# Reading a binder interface on dihydrofolate reductase

An aspartate lies among the largely nonpolar side chains that line the folate pocket of Lactobacillus dihydrofolate reductase. This enzyme is our target, and the binder is a helical protein of 67 residues.

Target sequence: MIKMIWAQDLQRNIGYQGKIAWYLPADLQHFKKETLGHVMVMGSKTFTSLPKVLPKRKHYVLTHHPEKYDQIKDNPQVKIFTDLAELKNAVQEINDDVYVIGGRTIFDQFMDLADELIVTQIDSTFKGDVKASQIDMNKFKVIDREFYQRDEKNKYDYEIIKYQKLV

Starting binder: DEEEKRRLAEFQAFLKKNPAAAEAFADAFGDPKVDLEEWAKKNFPELSDEVIEAGVRHAYQKFFGNQ

Folding the sequences together gives this model.
């Protein structure tokens, strides 16, 4: 299945000046659990924001500047694509779950192929200059919703909402 | 805040000087069985809790901020 995963605030903000304004370690744990052992699809900005290649995951990276990745293209965990159609074809041939992890342009490009959307909805509002698209409820339905209360380490209430593509 | 920037710079310098620590941090970042902040406090005793918290917060906020 092709899945998209992101976190947003009450105004659908997903970023501000190259960072998010919140710190929600439970959301990192959720991301790690979902993506472990799977292919991740991302843009170059998301890839370069990683501390390093994440272990036990393959990284499919769309970039207009493949020359920037000559030193890493031999890493078996990384595959560089310069053509969106080629990336989409490669993703559709995978007989396992694939996670589209951003950024905004990549989410927009894969929305037509996504079978499932996995959204962390944070019950607060922060500064933002990048928003997630509104989900078209003529094309998706909610199939799961789990609520989590704030605690000592996670200062905000949040939900994890799964949307499934309608046939 | 200048103090947060200084703490982050100290964390980043530590990882730059210690490639094995940087690799272990990336492994912990991606491991669902690991609480990253608690792991780093245990595994990087050279660094203060405040330096570790700044580094972990930055790694999280930067990674998810380009979505």
């Amino acid at each position: 299945m092709i899945k998209m995963i992101w976190a947003q605030d009450l105004q659908r903000n997903i970023g501000y000046q190259g960072k998010i304004a919140w710190y929600l370690p439970a959301d990192l744990q959720h991301f790690k659990k979902e993506t472990l052992g799977h292919v991740m699809v991302m843009g170059s900005k998301t890839f370069t924001s990683l501390p390093k290649v994440l272990p036990k995951r393959k990284h499919y990276v769309l970039t207009h500047h493949p020359e920037k990745y000559d030193q890493i293209k031999d890493n078996p965990q990384v595959k560089i694509f310069t053509d969106l159609a080629e990336l989409k074809n490669a993703v559709q041939e995978i007989n396992d779950d694939v996670y589209v992890i951003g950024g905004r342009t990549i989410f927009d490009q894969f929305m037509d192929l996504a079978d499932e959307l996995i959204v962390t909805q944070i019950d607060s509002t922060f500064k933002g200059d990048v928003k997630a698209s509104q989900i078209d409820m003529n094309k998706f339905k909610v199939i799961d919703r789990e609520f989590y209360q704030r605690d000592e380490k996670n200062k905000y209430d949040y939900e994890i909402i799964k949307y499934q593509k309608l046939v | 805040d200048e103090e947060e920037k200084r703490r982050l710079a100290e964390f980043q310098a530590f990882l730059k000087k210690n490639p094995a620590a940087a690799e272990a941090f990336a492994d912990a970042f991606g491991d669902p069985k690991v609480d990253l902040e608690e792991w780093a406090k245990k595994n990087f005793p050279e660094l203060s809790d405040e330096v570790i918290e700044a580094g972990v917060r930055h790694a999280y906020q930067k990674f998810f901020g380009n979505q």

All structures and effects described here come from computation, not experiment. Each step makes one edit to the reference, meaning the best design so far.

## 1. G30M

Binder Gly30, at the end of helix 2, hydrogen-bonds through its backbone to target Arg57. The G30M form is predicted to grip the target less tightly. Methionine keeps that bond and packs against target Phe31, Lys32 and Leu54, but binder Ala28, Phe29 and Phe63 lose contacts. The side chain probably crowds its neighbours out of position.

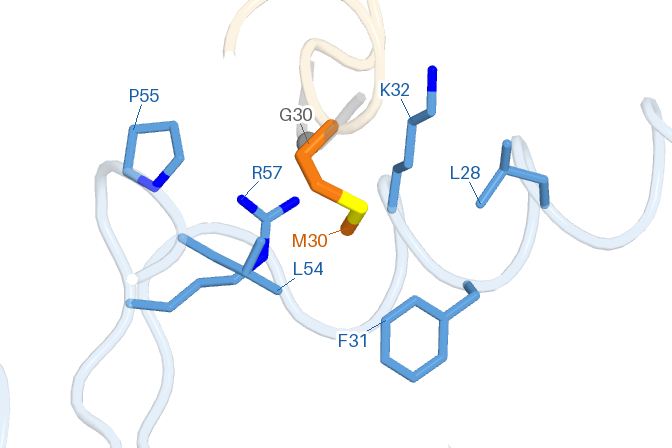
G30M, with the old side chain gray, the new one orange, and target residues including Phe31, Lys32, Leu54 and Arg57 blue. The close-ups each come from a single predicted structure, whose polar contacts are dashed; some don't hold up in repeat predictions, and the text doesn't count them.

## 2. H58V

Binder His58, in helix 4, only grazes target Lys19. With H58V, the modelled binder appears to bind just as tightly. Valine grazes the same lysine, suggesting that this position contributes little.

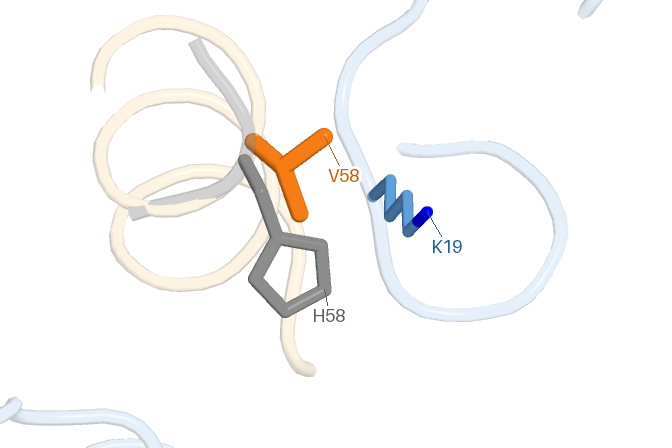
H58V beside target Lys19.

## 3. Q61M

Binder Gln61, in helix 4, packs against target Lys19 and Ile20, shares a backbone hydrogen bond with Ile20, and bonds to the Trp22 backbone. Q61M leaves predicted binding essentially unchanged. Methionine keeps the Ile20 bond and packs against Ile20, Trp22 and Tyr23, perhaps offsetting the lost polar contact.

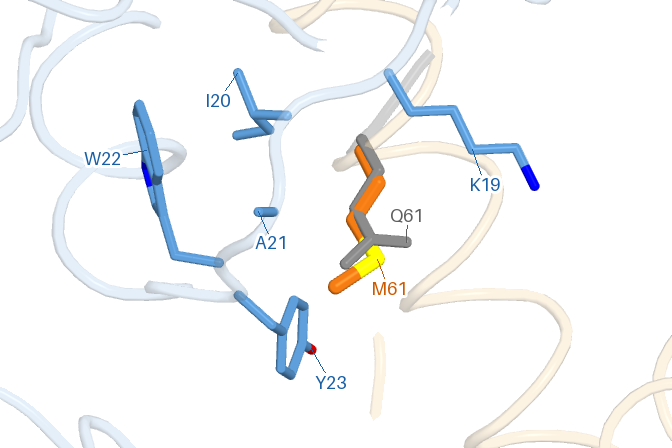
Q61M with target Lys19 through Tyr23.

## 4. Q61Y

The same glutamine, lying along target Lys19 to Trp22, now becomes tyrosine. Introduced into the reference, Q61Y produces a loss in computed binding. The ring packs against target Lys19, Trp22 and Tyr23, but the Ile20 backbone bond disappears. Glutamine and methionine both preserve it, so a flexible chain may fit this loop better than a rigid ring.

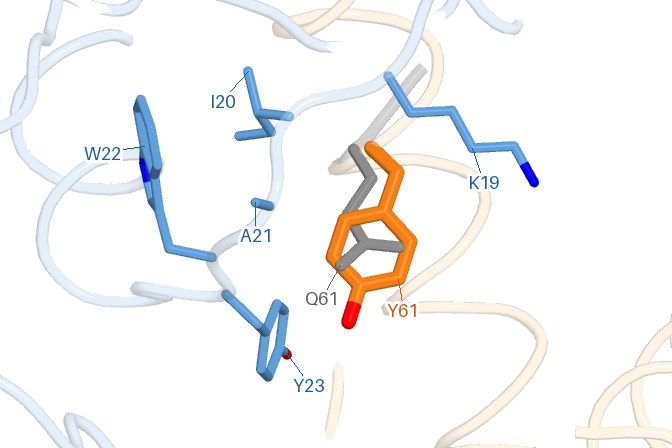
Q61Y with target Lys19 through Tyr23.

## 5. E37Q

Binder Glu37, in helix 3, hydrogen-bonds to target Tyr23. In this binder, E37Q is a neutral change for predicted binding. Glutamine makes the bond too, so the charge seems dispensable.

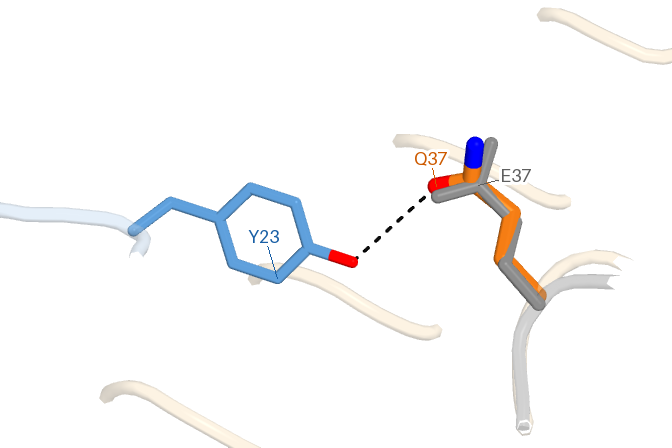
E37Q beside target Tyr23.

## 6. K62V

Binder Lys62, in helix 4, rests against target Ser49. The K62V variant is expected to bind on par with the reference. Valine touches target Lys19 instead, apparently trading one modest contact for another.

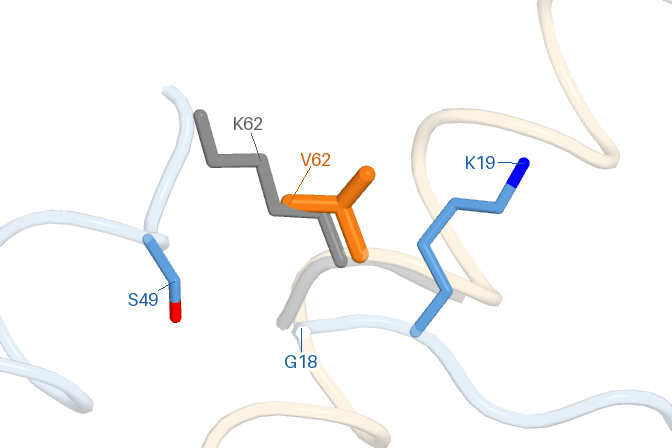
K62V with target Gly18, Lys19 and Ser49.

## 7. F63L

Binder Phe63, in helix 4, packs against target Phe31, Leu50 and Ile101. The F63L form is predicted to grip just as tightly. Of those partners, leucine keeps only Leu50, so a smaller nonpolar group seems sufficient. Nothing is carried forward so far.

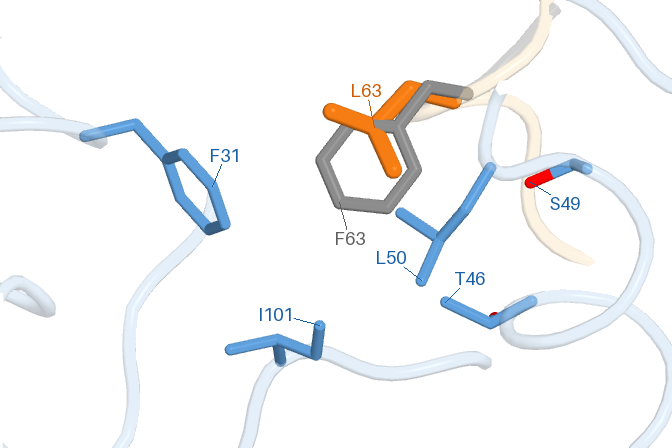
F63L with target Phe31, Leu50 and Ile101.

## 8. Y60F

Binder Tyr60, in helix 4, packs against target Ile20, Trp22, Tyr23, Leu24 and Leu28. It also hydrogen-bonds to Trp22, the Leu24 backbone and Asp27, the pocket's aspartate. With Y60F, the modelled binder appears to bind more tightly, and it becomes the reference.

Phenylalanine keeps the packing and gives up those bonds, while binder Gln61, Asn66 and Gln67 gain bonds to the target backbone. Burying a hydroxyl means stripping away its water, and here its bonds may not repay that cost.

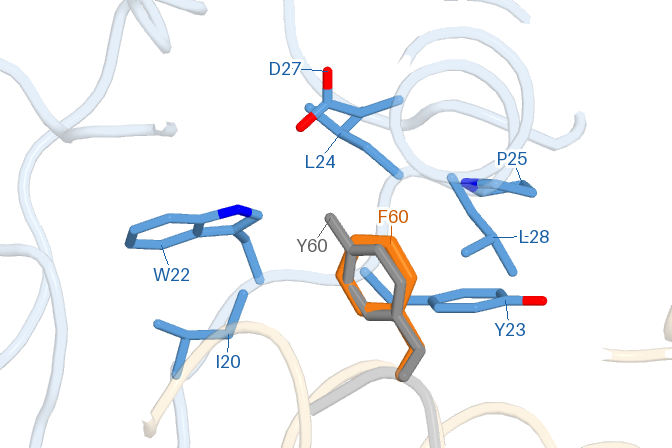
Y60F with target Ile20, Trp22, Tyr23, Leu24, Asp27 and Leu28.

## 9. L36Y

Binder Leu36, in helix 3, just brushes target Leu28. Computationally, L36Y weakens binding. Tyrosine packs more fully against Leu28, so the contacts do not explain the loss.

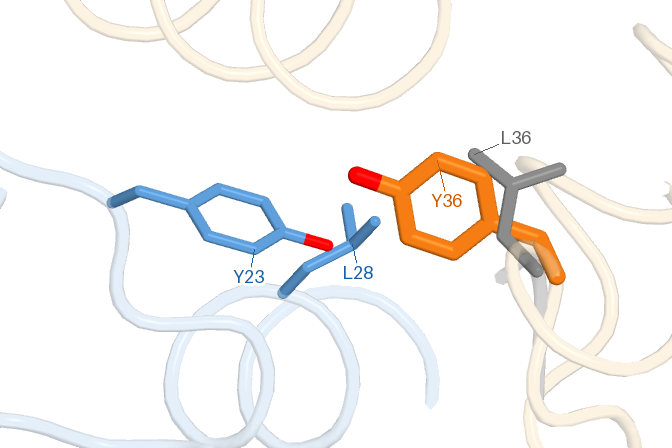
L36Y with target Tyr23 and Leu28.

## 10. E23K

Binder Glu23, in helix 2, packs against target Lys52 and forms a salt bridge with it. Introduced into the reference, E23K produces a gain in predicted binding and is carried forward. The new lysine hardly reaches Lys52, and binder Phe64 shifts from target Phe31 to Asp27. These contacts offer no clear explanation, though an exposed salt bridge is often worth little.

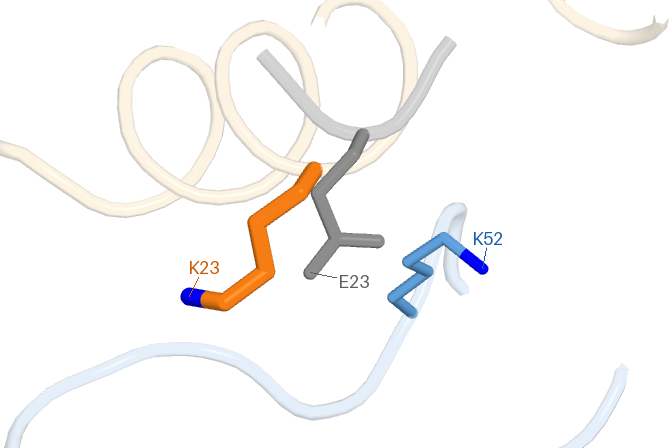
E23K beside target Lys52.

## 11. F63Y

Binder Phe63, still against target Phe31, Leu50 and Ile101, now receives a hydroxyl. In this binder, F63Y is a large setback for predicted binding. Tyrosine keeps the same packing but finds no hydrogen-bond partner, and binder Gln67 loses its bond to target Ile5. Since leucine is tolerated, the likely problem is a polar group buried in a greasy pocket.

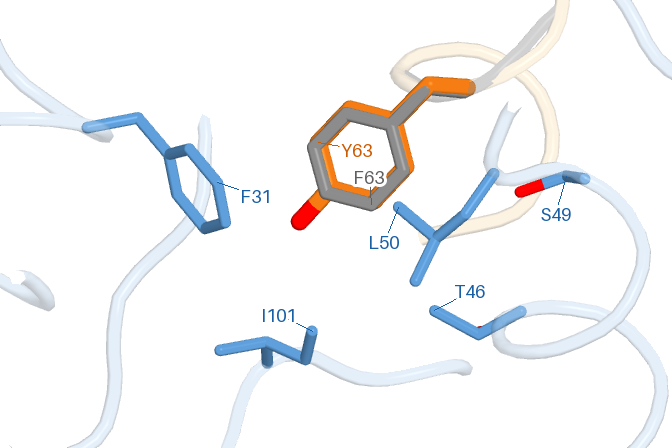
F63Y with target Phe31, Leu50 and Ile101.

## 12. A26G

Binder Ala26, in helix 2, packs against target Pro51 and Lys52. The A26G variant is expected to bind more strongly and becomes the reference. Glycine only skims that loop, but binder Asp27 now packs against target Lys52 and forms a salt bridge with it. Removing the methyl may give this pair room to meet.

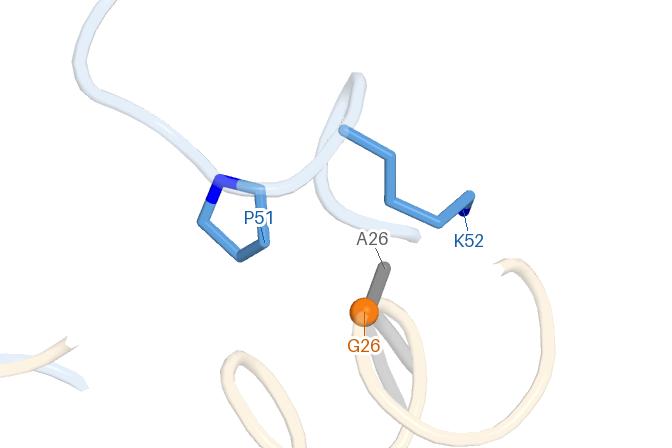
A26G with target Pro51 and Lys52.

## 13. G30A

Binder Gly30 still offers its backbone to target Arg57. The G30A form is predicted to grip less tightly. Alanine keeps the bond and touches target Leu54 and Pro55, but binder Asp27 loses its packing on target Lys52, and binder Lys23 comes near that like charge. With methionine also unfavourable, this helix end probably needs glycine's small size or backbone freedom.

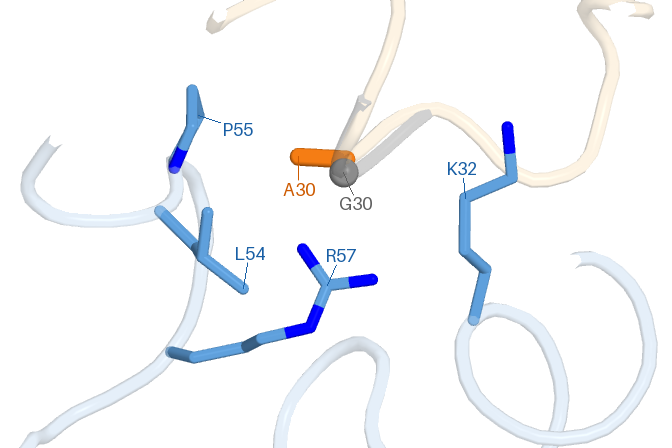
G30A with target Lys32, Leu54, Pro55 and Arg57.

## 14. A28P

Binder Ala28, in helix 2, hydrogen-bonds through its backbone to target Lys32. With A28P, the modelled binder appears to bind less tightly. Proline keeps that bond, but neighbouring Phe29 loses its own to Lys32, and other contacts shift. Proline's ring and missing amide hydrogen may distort the helix.

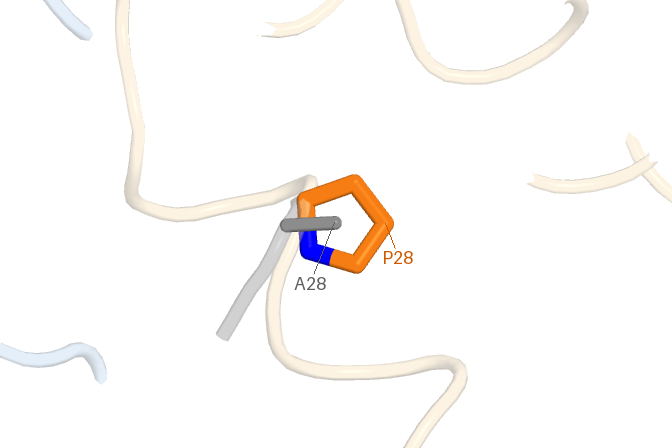
A28P, with no target residue near enough to be drawn.

## 15. Q67N

Gln67, the binder's last residue, hydrogen-bonds to the backbone of target Ile5 and Ile101. Q67N weakens predicted binding. Asparagine holds no lasting contact, and binder Asn66 loses its hold on target Gly18. Shorter by one methylene, the side chain probably cannot reach its former partners.

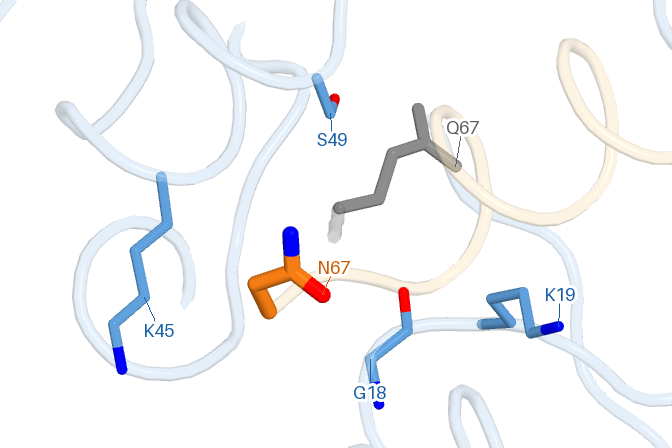
Q67N with target Gly18, Lys19, Lys45 and Ser49, the old binder laid onto the new pose.

## 16. D35I

Binder Asp35, in the loop before helix 3, forms a salt bridge with target Lys153. Introduced into the reference, D35I produces a large loss in predicted binding. The variant cannot be placed reliably on the target, so its contacts are unknown. Losing the bridge may matter, as may losing an aspartate well placed to cap the binder's helix.

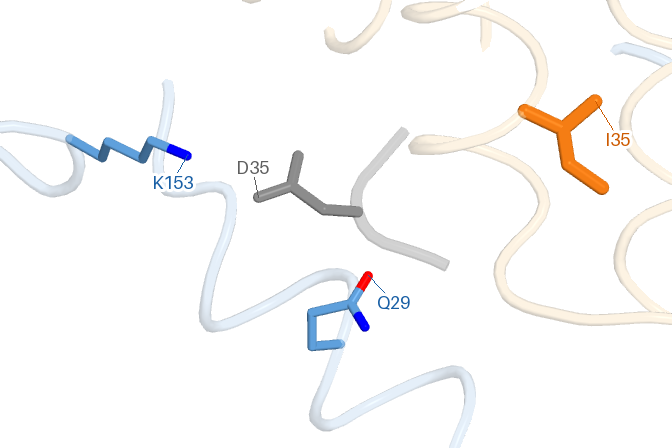
D35I with target Gln29 and Lys153, the variant laid onto the earlier design's pose.

## What this target asks of a binder

The best design carries Y60F, E23K and A26G. It has a confidently modelled interface and is predicted to bind far better than the start.

Final binder: DEEEKRRLAEFQAFLKKNPAAAKAFGDAFGDPKVDLEEWAKKNFPELSDEVIEAGVRHAFQKFFGNQ

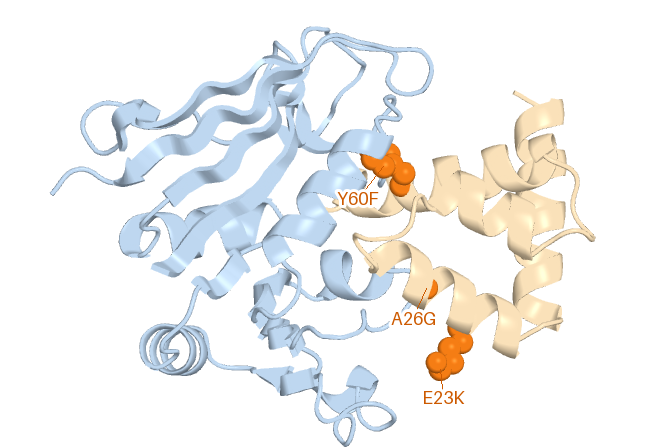
The final complex, with the target pale blue, the binder pale orange, and side chains that differ from the start as orange spheres.

The predictions favor a nonpolar face on binder helix 4. Phe60 fits the patch from target Ile20 to Leu28, and phenylalanine or leucine at 63 sits against target Leu50. Both positions fare worse with tyrosine. Binder Phe64, never edited, packs alongside. Position 61 suits flexible glutamine or methionine, while 67 favors glutamine's reach to the target backbone.

Around the end of helix 2, the binder's backbone bonds to target Gln29, Lys32 and Arg57. Here the predictions favor glycine at 26 and 30, and no proline at 28. They also favor keeping binder Asp35 opposite target Lys153 and, for unclear reasons, lysine over glutamate at 23 and leucine over tyrosine at 36. Positions 37, 58 and 62 tolerate the edits tried. Above all, they argue against burying hydroxyls in the pocket or adding bulk where the binder's backbone already meets the target.